An arginine on a strand of the BRCT domain of Streptococcus pneumoniae DNA ligase stood out at this site: four CDR3 residues of the starting nanobody touched it, three through hydrogen bonds. The structures were computed, and each mutation's effect was judged from a predicted interface, with nothing measured.

Target sequence: VADAALSGLTVVLTGKLERLKRSEAKSKLESLGAKVTGSISKKTDLVVVGADAGSKLQKAQELGIQVRDEAWLESL

Starting nanobody: QVQLQESGGGLVQAGGSLRLSCAAAGRTSSISFMGWFRQAPGKEREFVGTMLFSSGITYYADSVKGRFIISRDNAKNTVYLQMNSLKPEDTAVYYCAAQDPDRLRSRGYYYWGQGTQVTVSS

The predicted pose of the binder on its target:
């Protein structure tokens, strides 16, 4: 079943997740249509943050990128 | 359907301290974080800092690191900005903001307070 909730969005995972394995989080994002990348850039639409996100989160805030956490991801 | 209201601004001498509050109402359970911004006259709005609600982790712009502290009162849906060692350069209207949980395809913040003036005299 195609799910377009995140279709066309470029998403970065950063930091350590508490409940999901990183591979599980990536798979869920991709199943919802997202392109998951390893680096934050001007093309990044969304950052999903865990613990110790560090400079990537600061960069996302400076660029005005949407930020969500693991709980949000699990609620989808 | 989220309403944000800042308070606590005022006039303070350089080197002083001031605490701002941002109270949230409405669909606050869907907000994962709130951020603080400021805008001096004739300048672009500038990121100050943010707090992620689930973890309590905070992040700050370099210009305020070590001087500003964000905290939260979970029972009151209120986020605070404690501003220490204030400088005249900190003079601005300070806004709290939240991202709209339904607007993933946009940049920036959708919900904004009306702002509170902070003036730091030399």
């Amino acid at each position: 079943v195609a799910d377009a909730a995140l279709s066309g969005l470029t998403v970065v995972l950063t930091g350590k997740l508490e409940r999901l394995k990183r591979s599980e989080a990536k798979s869920k994002l991709e199943s919802l249509g997202a392109k998951v990348t390893g680096s934050i850039s001007k093309k990044t639409d969304l950052v999903v943050v865990g613990a110790d996100a560090g400079s990537k989160l600061q960069k996302a805030q400076e660029l005005g990128i949407q930020v969500r956490d693991e709980a949000w991801l699990e609620s989808l | 359907q989220v309403q944000l209201q800042e308070s606590g601004g005022g006039l303070v001498q350089a080197g002083g301290s001031l605490r701002l509050s941002c109270a949230a109402a409405g669909r606050t359970s869907s907000i994962s974080f709130m951020g603080w911004f400021r805008q001096a006259p004739g300048k672009e709005r500038e990121f100050v800092g943010t707090m992620l609600f689930s973890s309590g982790i905070t992040y700050y712009a370099d210009s305020v690191k070590g001087r500003f502290i964000i905290s939260r009162d979970n029972a009151k849906n209120t986020v605070y900005l404690q501003m220490n060692s204030l400088k005249p350069e900190d003079t601005a209207v300070y806004y709290c903001a939240a991202q709209d949980p339904d607007r993933l395809r946009s940049r920036g913040y959708y919900y904004w307070g009306q702002g509170t003036q902070v003036t730091v005299s030399s």

Numbering runs sequentially along each chain, without an antibody scheme. That arginine, target R68, ended the stretch from G64 along which CDR3 lay, while CDR2 reached target V49, L57 and D69. Each mutant was made from the template, meaning the best design so far, and every mutation was in the nanobody.

## Mutant 1: S106G

S106G was predicted to be neutral and was not kept. This CDR3 position hydrogen-bonded to target Q66 through its backbone, which glycine did too, so the serine side chain seemed dispensable.

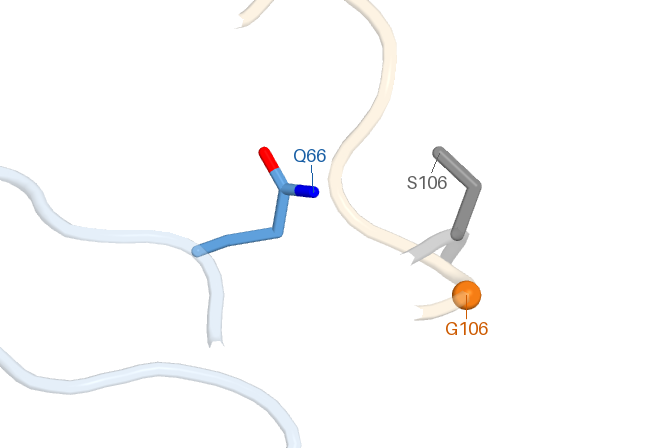
S106G beside target Q66, with the old side chain gray, the new orange and target residues blue. These views use one predicted model apiece and draw its polar contacts as dashes; the text counts only contacts that most of the models share.

## Mutant 2: L52F and P101L

With L52F and P101L, computed binding went up, and this became the template. In CDR2, leucine had contacted only target V49, whereas the broader phenylalanine also covered V67, R68 and D69. In CDR3, L101 kept the backbone bond to target R68 and added packing against it. Either gain could have outweighed the lost bond between binder S54 and target D69.

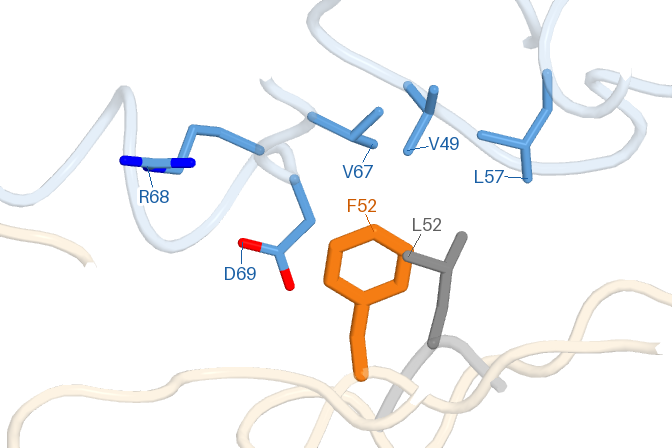
L52F among target V49, L57, V67, R68 and D69.

## Mutant 3: R103H and L104F

R103H with L104F ranked far lower, and no reliable complex emerged. Binder R103 had only grazed target Q66, while L104 had nestled against target L9, L46 and W72. Phenylalanine may have crowded that hydrophobic patch, though the mutations were not separated.

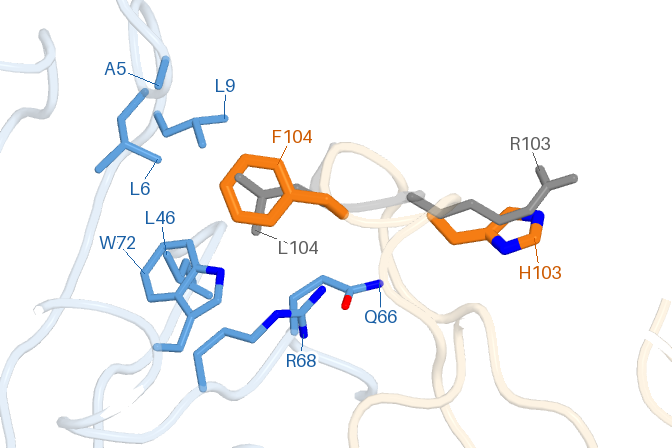
L104F and R103H with target L9, L46, Q66 and W72.

## Mutant 4: R103K and R107G

Predicted affinity fell with R103K and R107G. Lysine stayed at the margin, like the arginine before it. Glycine gave up R107's hydrogen bonds to the target backbone at K42 and T44 and its packing against G64 and I65, the likelier cause.

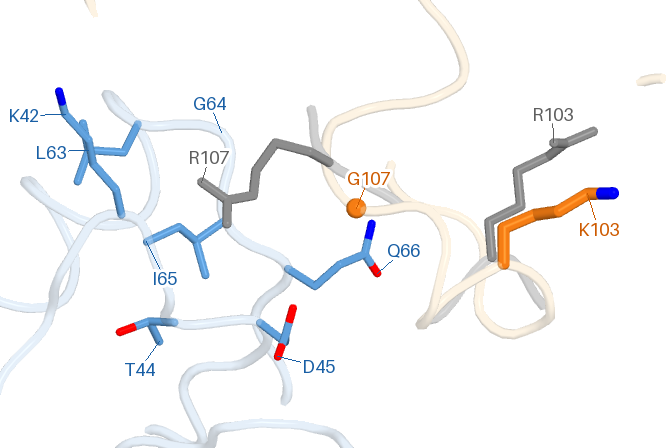
R107G and R103K near target K42, T44, G64, I65 and Q66.

## Mutant 5: L104V and R105K

L104V plus R105K was expected to reduce affinity. The shorter valine touched target L6 and L46 but lost L9 and W72. Lysine still lay against target L9, without arginine's bonds to the A5 and S7 backbone. Keeping the charge had not kept the contacts.

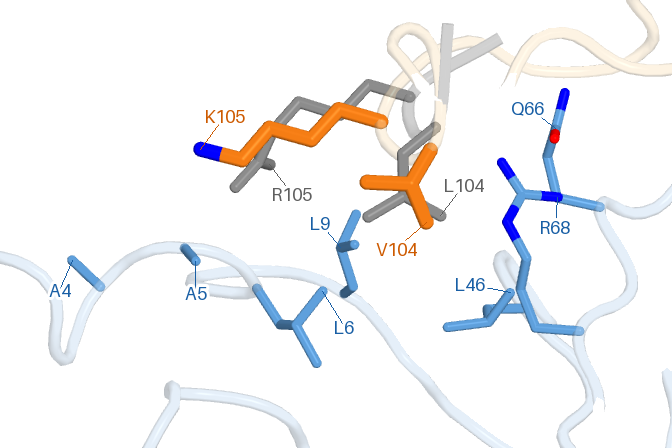
L104V and R105K with target A5, L6, L9 and L46.

## Mutant 6: F52Y and L104V

F52Y and L104V sent computed binding sharply down. Both altered hydrophobic contacts, one around target V49 and the other around L46, but the model could not place the nanobody confidently enough to show what failed.

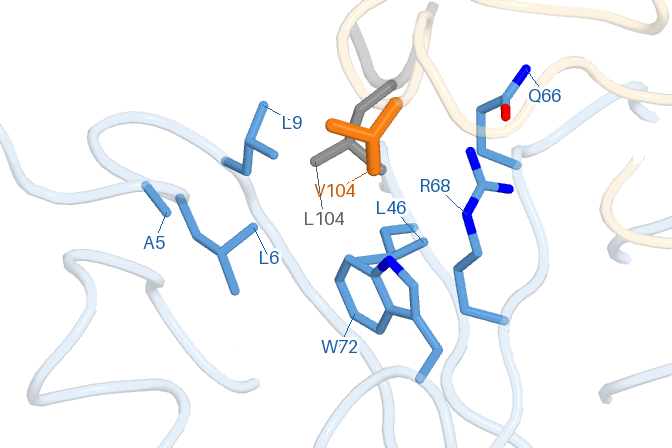
L104V with target L9, L46 and W72.

## Mutant 7: S55T and Q99M

S55T with Q99M was predicted to be deleterious. Threonine, like serine, only brushed target D69. Methionine stayed against target Q66 but lacked the amide that had bonded to the I65 and V67 backbone, probably the greater loss.

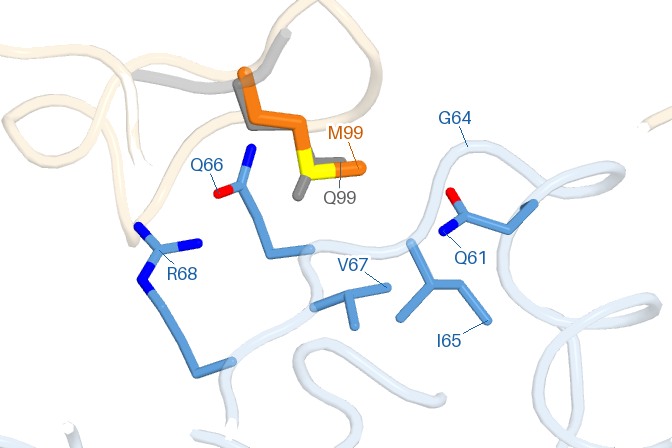
Q99M beside target I65, Q66 and V67.

## Mutant 8: L101E and Y109A

The L101E and Y109A mutant ranked lower. Glutamate held the backbone bond to target R68 but lost leucine's packing and formed no salt bridge in return. Alanine removed a hydrogen bond to target Q61, so either mutation could have been responsible.

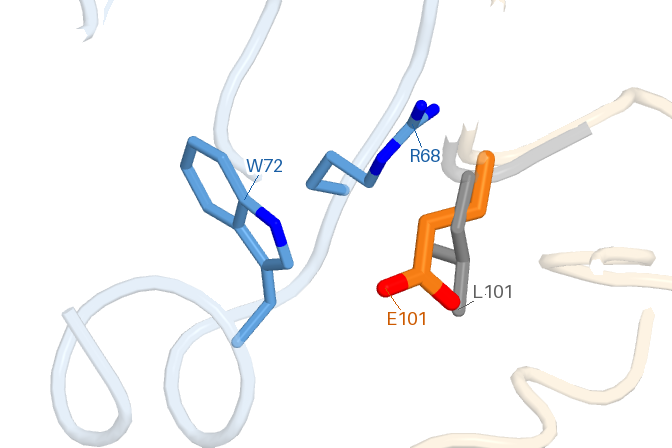
L101E near target R68 and W72.

## Mutant 9: R107Y

R107Y alone lowered predicted affinity. Tyrosine merely skimmed target D45 and G64, losing the bonds to the K42 and T44 backbone. This loop seemed to need arginine's reach and multiple hydrogen-bond donors, which bulk could not replace.

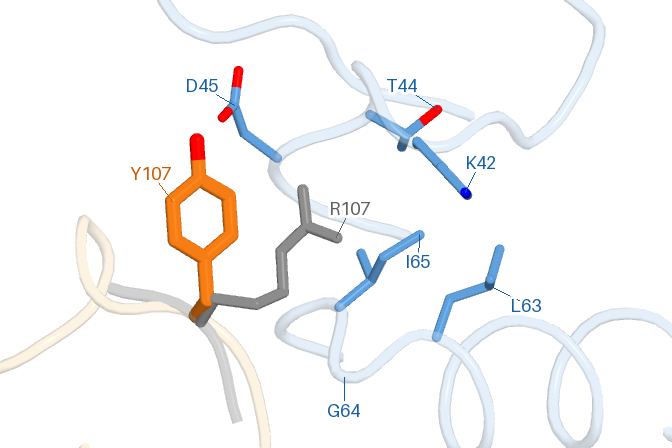
R107Y near target K42, T44, D45 and G64.

## Mutant 10: T50I and F52Y

Computed binding went down with T50I and F52Y in CDR2. Position 50 remained loosely against target L57 and Q61, and tyrosine kept phenylalanine's partners. The contacts did not explain the drop.

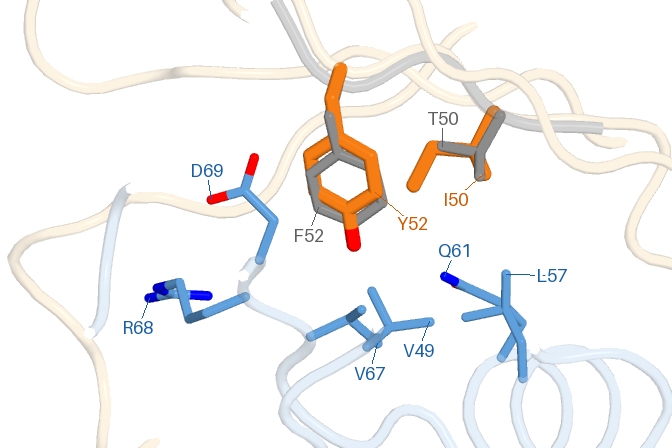
F52Y and T50I with target V49, L57, Q61 and V67.

## Mutant 11: Q99T and L104T

Q99T with L104T was predicted to be strongly deleterious, leaving no trustworthy binding geometry. Threonine was plausibly too short to reach the target I65 and V67 backbone from position 99, and too small and polar to replace binder L104.

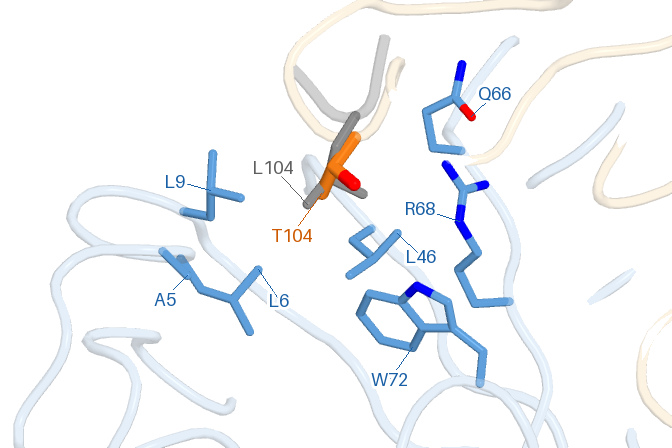
L104T with target L9, L46 and W72.

## Mutant 12: L104I and G108R

Predicted affinity fell steeply with L104I and G108R. Isoleucine retained target L46 and W72 but lost L9. Arginine made no stable contact where glycine had paired backbone to backbone with target G64. Neighbouring binder R107 also lost contacts, suggesting that the loop had shifted.

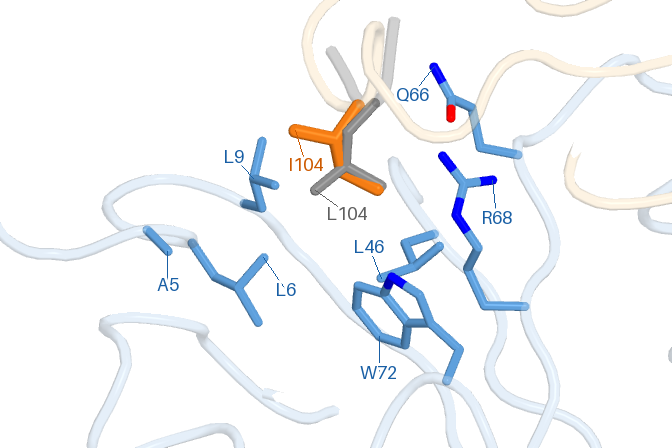
L104I among target L9, L46 and W72.

## Mutant 13: R103I

R103I ranked lower. Both side chains made only glancing contact near target Q66, so the interface offered no clear reason.

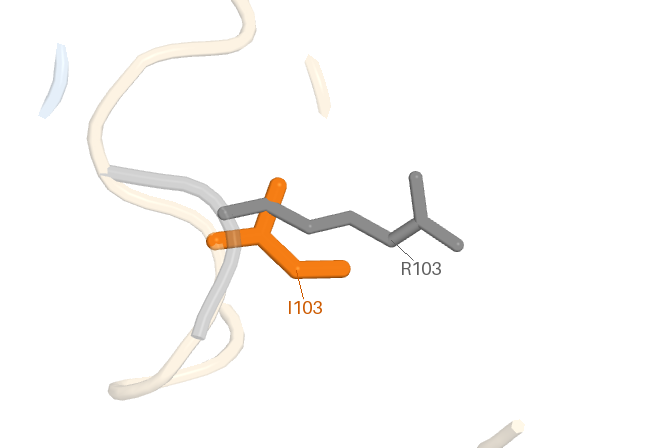
R103I, with no target residue close enough to draw.

## Mutant 14: S55R

S55R was expected to enhance affinity and joined the template. Serine had scarcely reached target D69, whereas arginine extended from CDR2 to form salt bridges with target E18, E70 and E74. That acidic cluster apparently outweighed the like charge of nearby target R19.

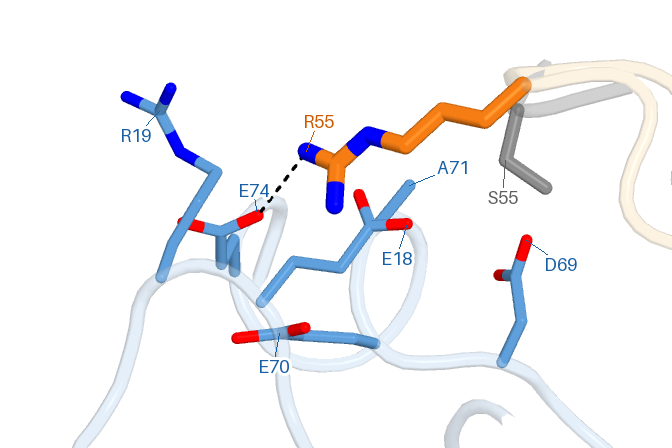
S55R among target E18, R19, E70 and E74.

## Mutant 15: S106G and Y110D

Predicted affinity rose with S106G and Y110D, and both were carried forward. Glycine kept the backbone bond to target Q66, and neither residue at 110 made steady contact. Binder Q99 and R103 gained bonds to target G64 and R68, respectively, while L104 left target L46 and W72. S106G had been neutral in the starting design, so an indirect effect of Y110D, or of the pair, seemed likely.

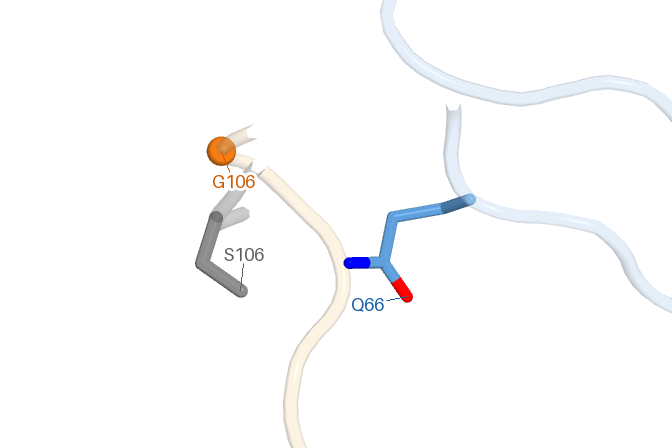
S106G beside target Q66.

## Mutant 16: F33N

F33N in CDR1 brought computed binding down. Phenylalanine had lightly touched target Q61 and V67, and asparagine grazed only V67. Binder F47 and T50 lost packing too, hinting that the ring had supported its neighbours.

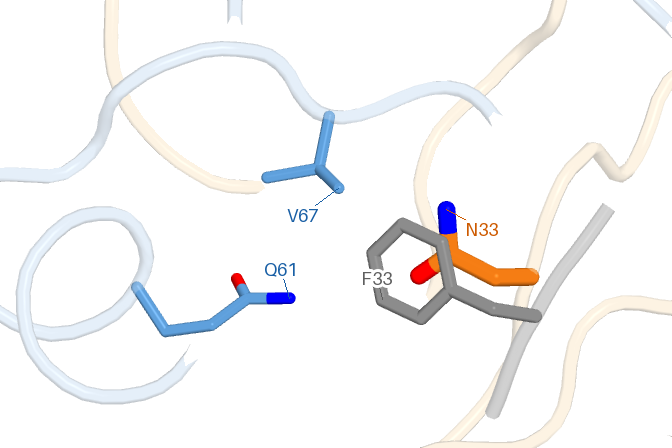
F33N near target Q61 and V67.

## Mutant 17: S54Y and R105T

S54Y with R105T ranked far lower. Tyrosine gained a bond to target E18 and packed against D69 and A71, but binder R55 lost its bridge to target E74. Threonine gave up R105's hold on target S7 and L9. The losses apparently dominated, though neither mutation was tested alone.

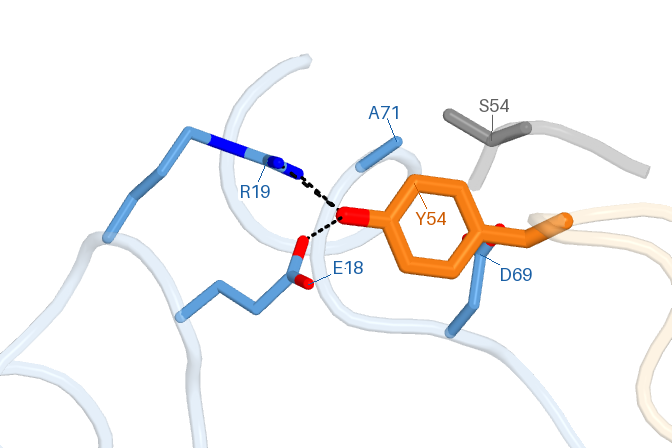
S54Y with target E18, R19, D69 and A71.

## Mutant 18: D102R

D102R left predicted affinity essentially unchanged and was not kept. Neither side chain steadily engaged the target, which probably explained why CDR3 tolerated this charge reversal.

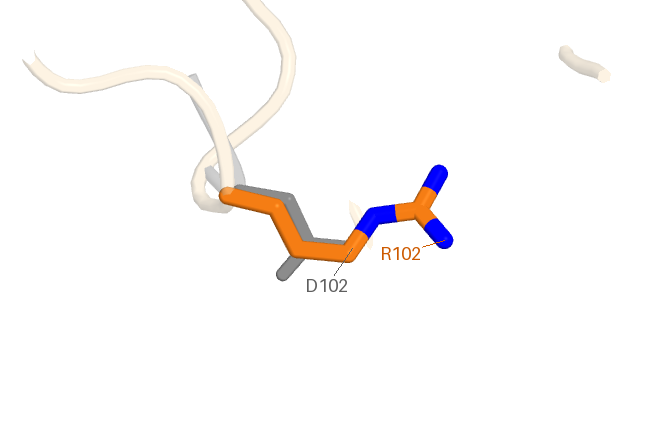
D102R, with no target residue near enough to show.

## Mutant 19: R103I and R107D

R103I and R107D were expected to reduce affinity greatly. Isoleucine preserved the backbone bond to target R68, but aspartate lost the bonds to the target S41, K42 and T44 backbone, whose carbonyls would not suit a carboxylate. R103I had already ranked lower alone, so both may have contributed.

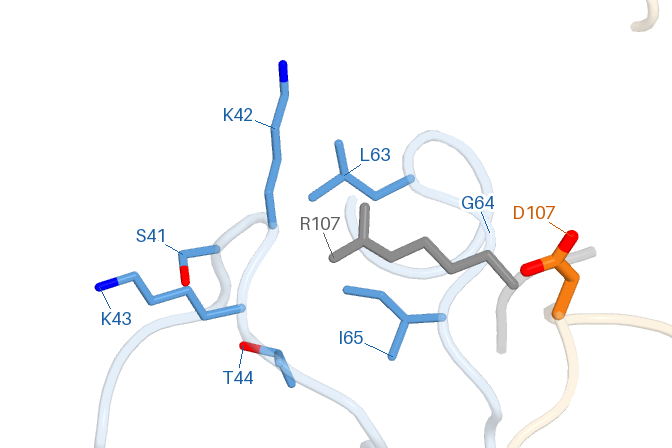
R107D near target S41, K42, T44 and G64.

## What the predictions favored

The best design was mutant 15, which carried L52F, S55R, P101L, S106G and Y110D and ranked far higher than the start, with a confidently predicted interface.

Final nanobody: QVQLQESGGGLVQAGGSLRLSCAAAGRTSSISFMGWFRQAPGKEREFVGTMFFSRGITYYADSVKGRFIISRDNAKNTVYLQMNSLKPEDTAVYYCAAQDLDRLRGRGYDYWGQGTQVTVSS

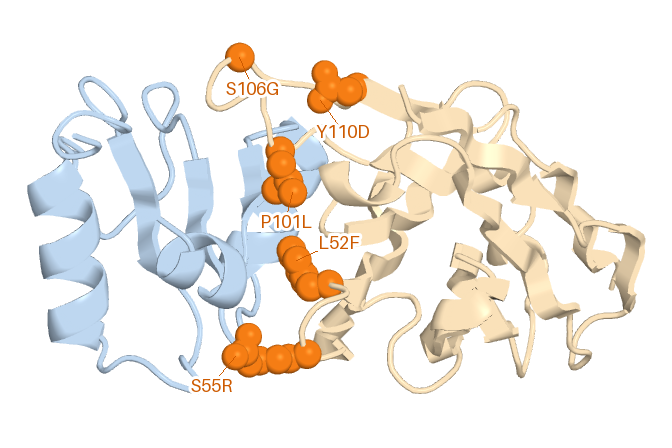
The final complex, with the target pale blue, the binder pale orange and mutated side chains as orange spheres.

The predictions favored a CDR3 hydrogen-bonded along target G64 to R68, with glutamine at binder position 99, glycine at 108, and arginines at 105 and 107 reaching the backbone of nearby target loops. For packing, they favored binder phenylalanines at 33 and 52 and leucines at 101 and 104. An arginine at 55 suited the acidic patch around target E18 and E74.

Binder positions 102 and 106 tolerated the changes tried. The predictions argued against replacing R107, even with another large residue, and against assuming that lightly contacting residues such as F33 and R103 were free to vary. Every mutant that altered binder Q99, L104, R105 or G108, or put tyrosine at 52, also ranked lower, though always alongside a second mutation.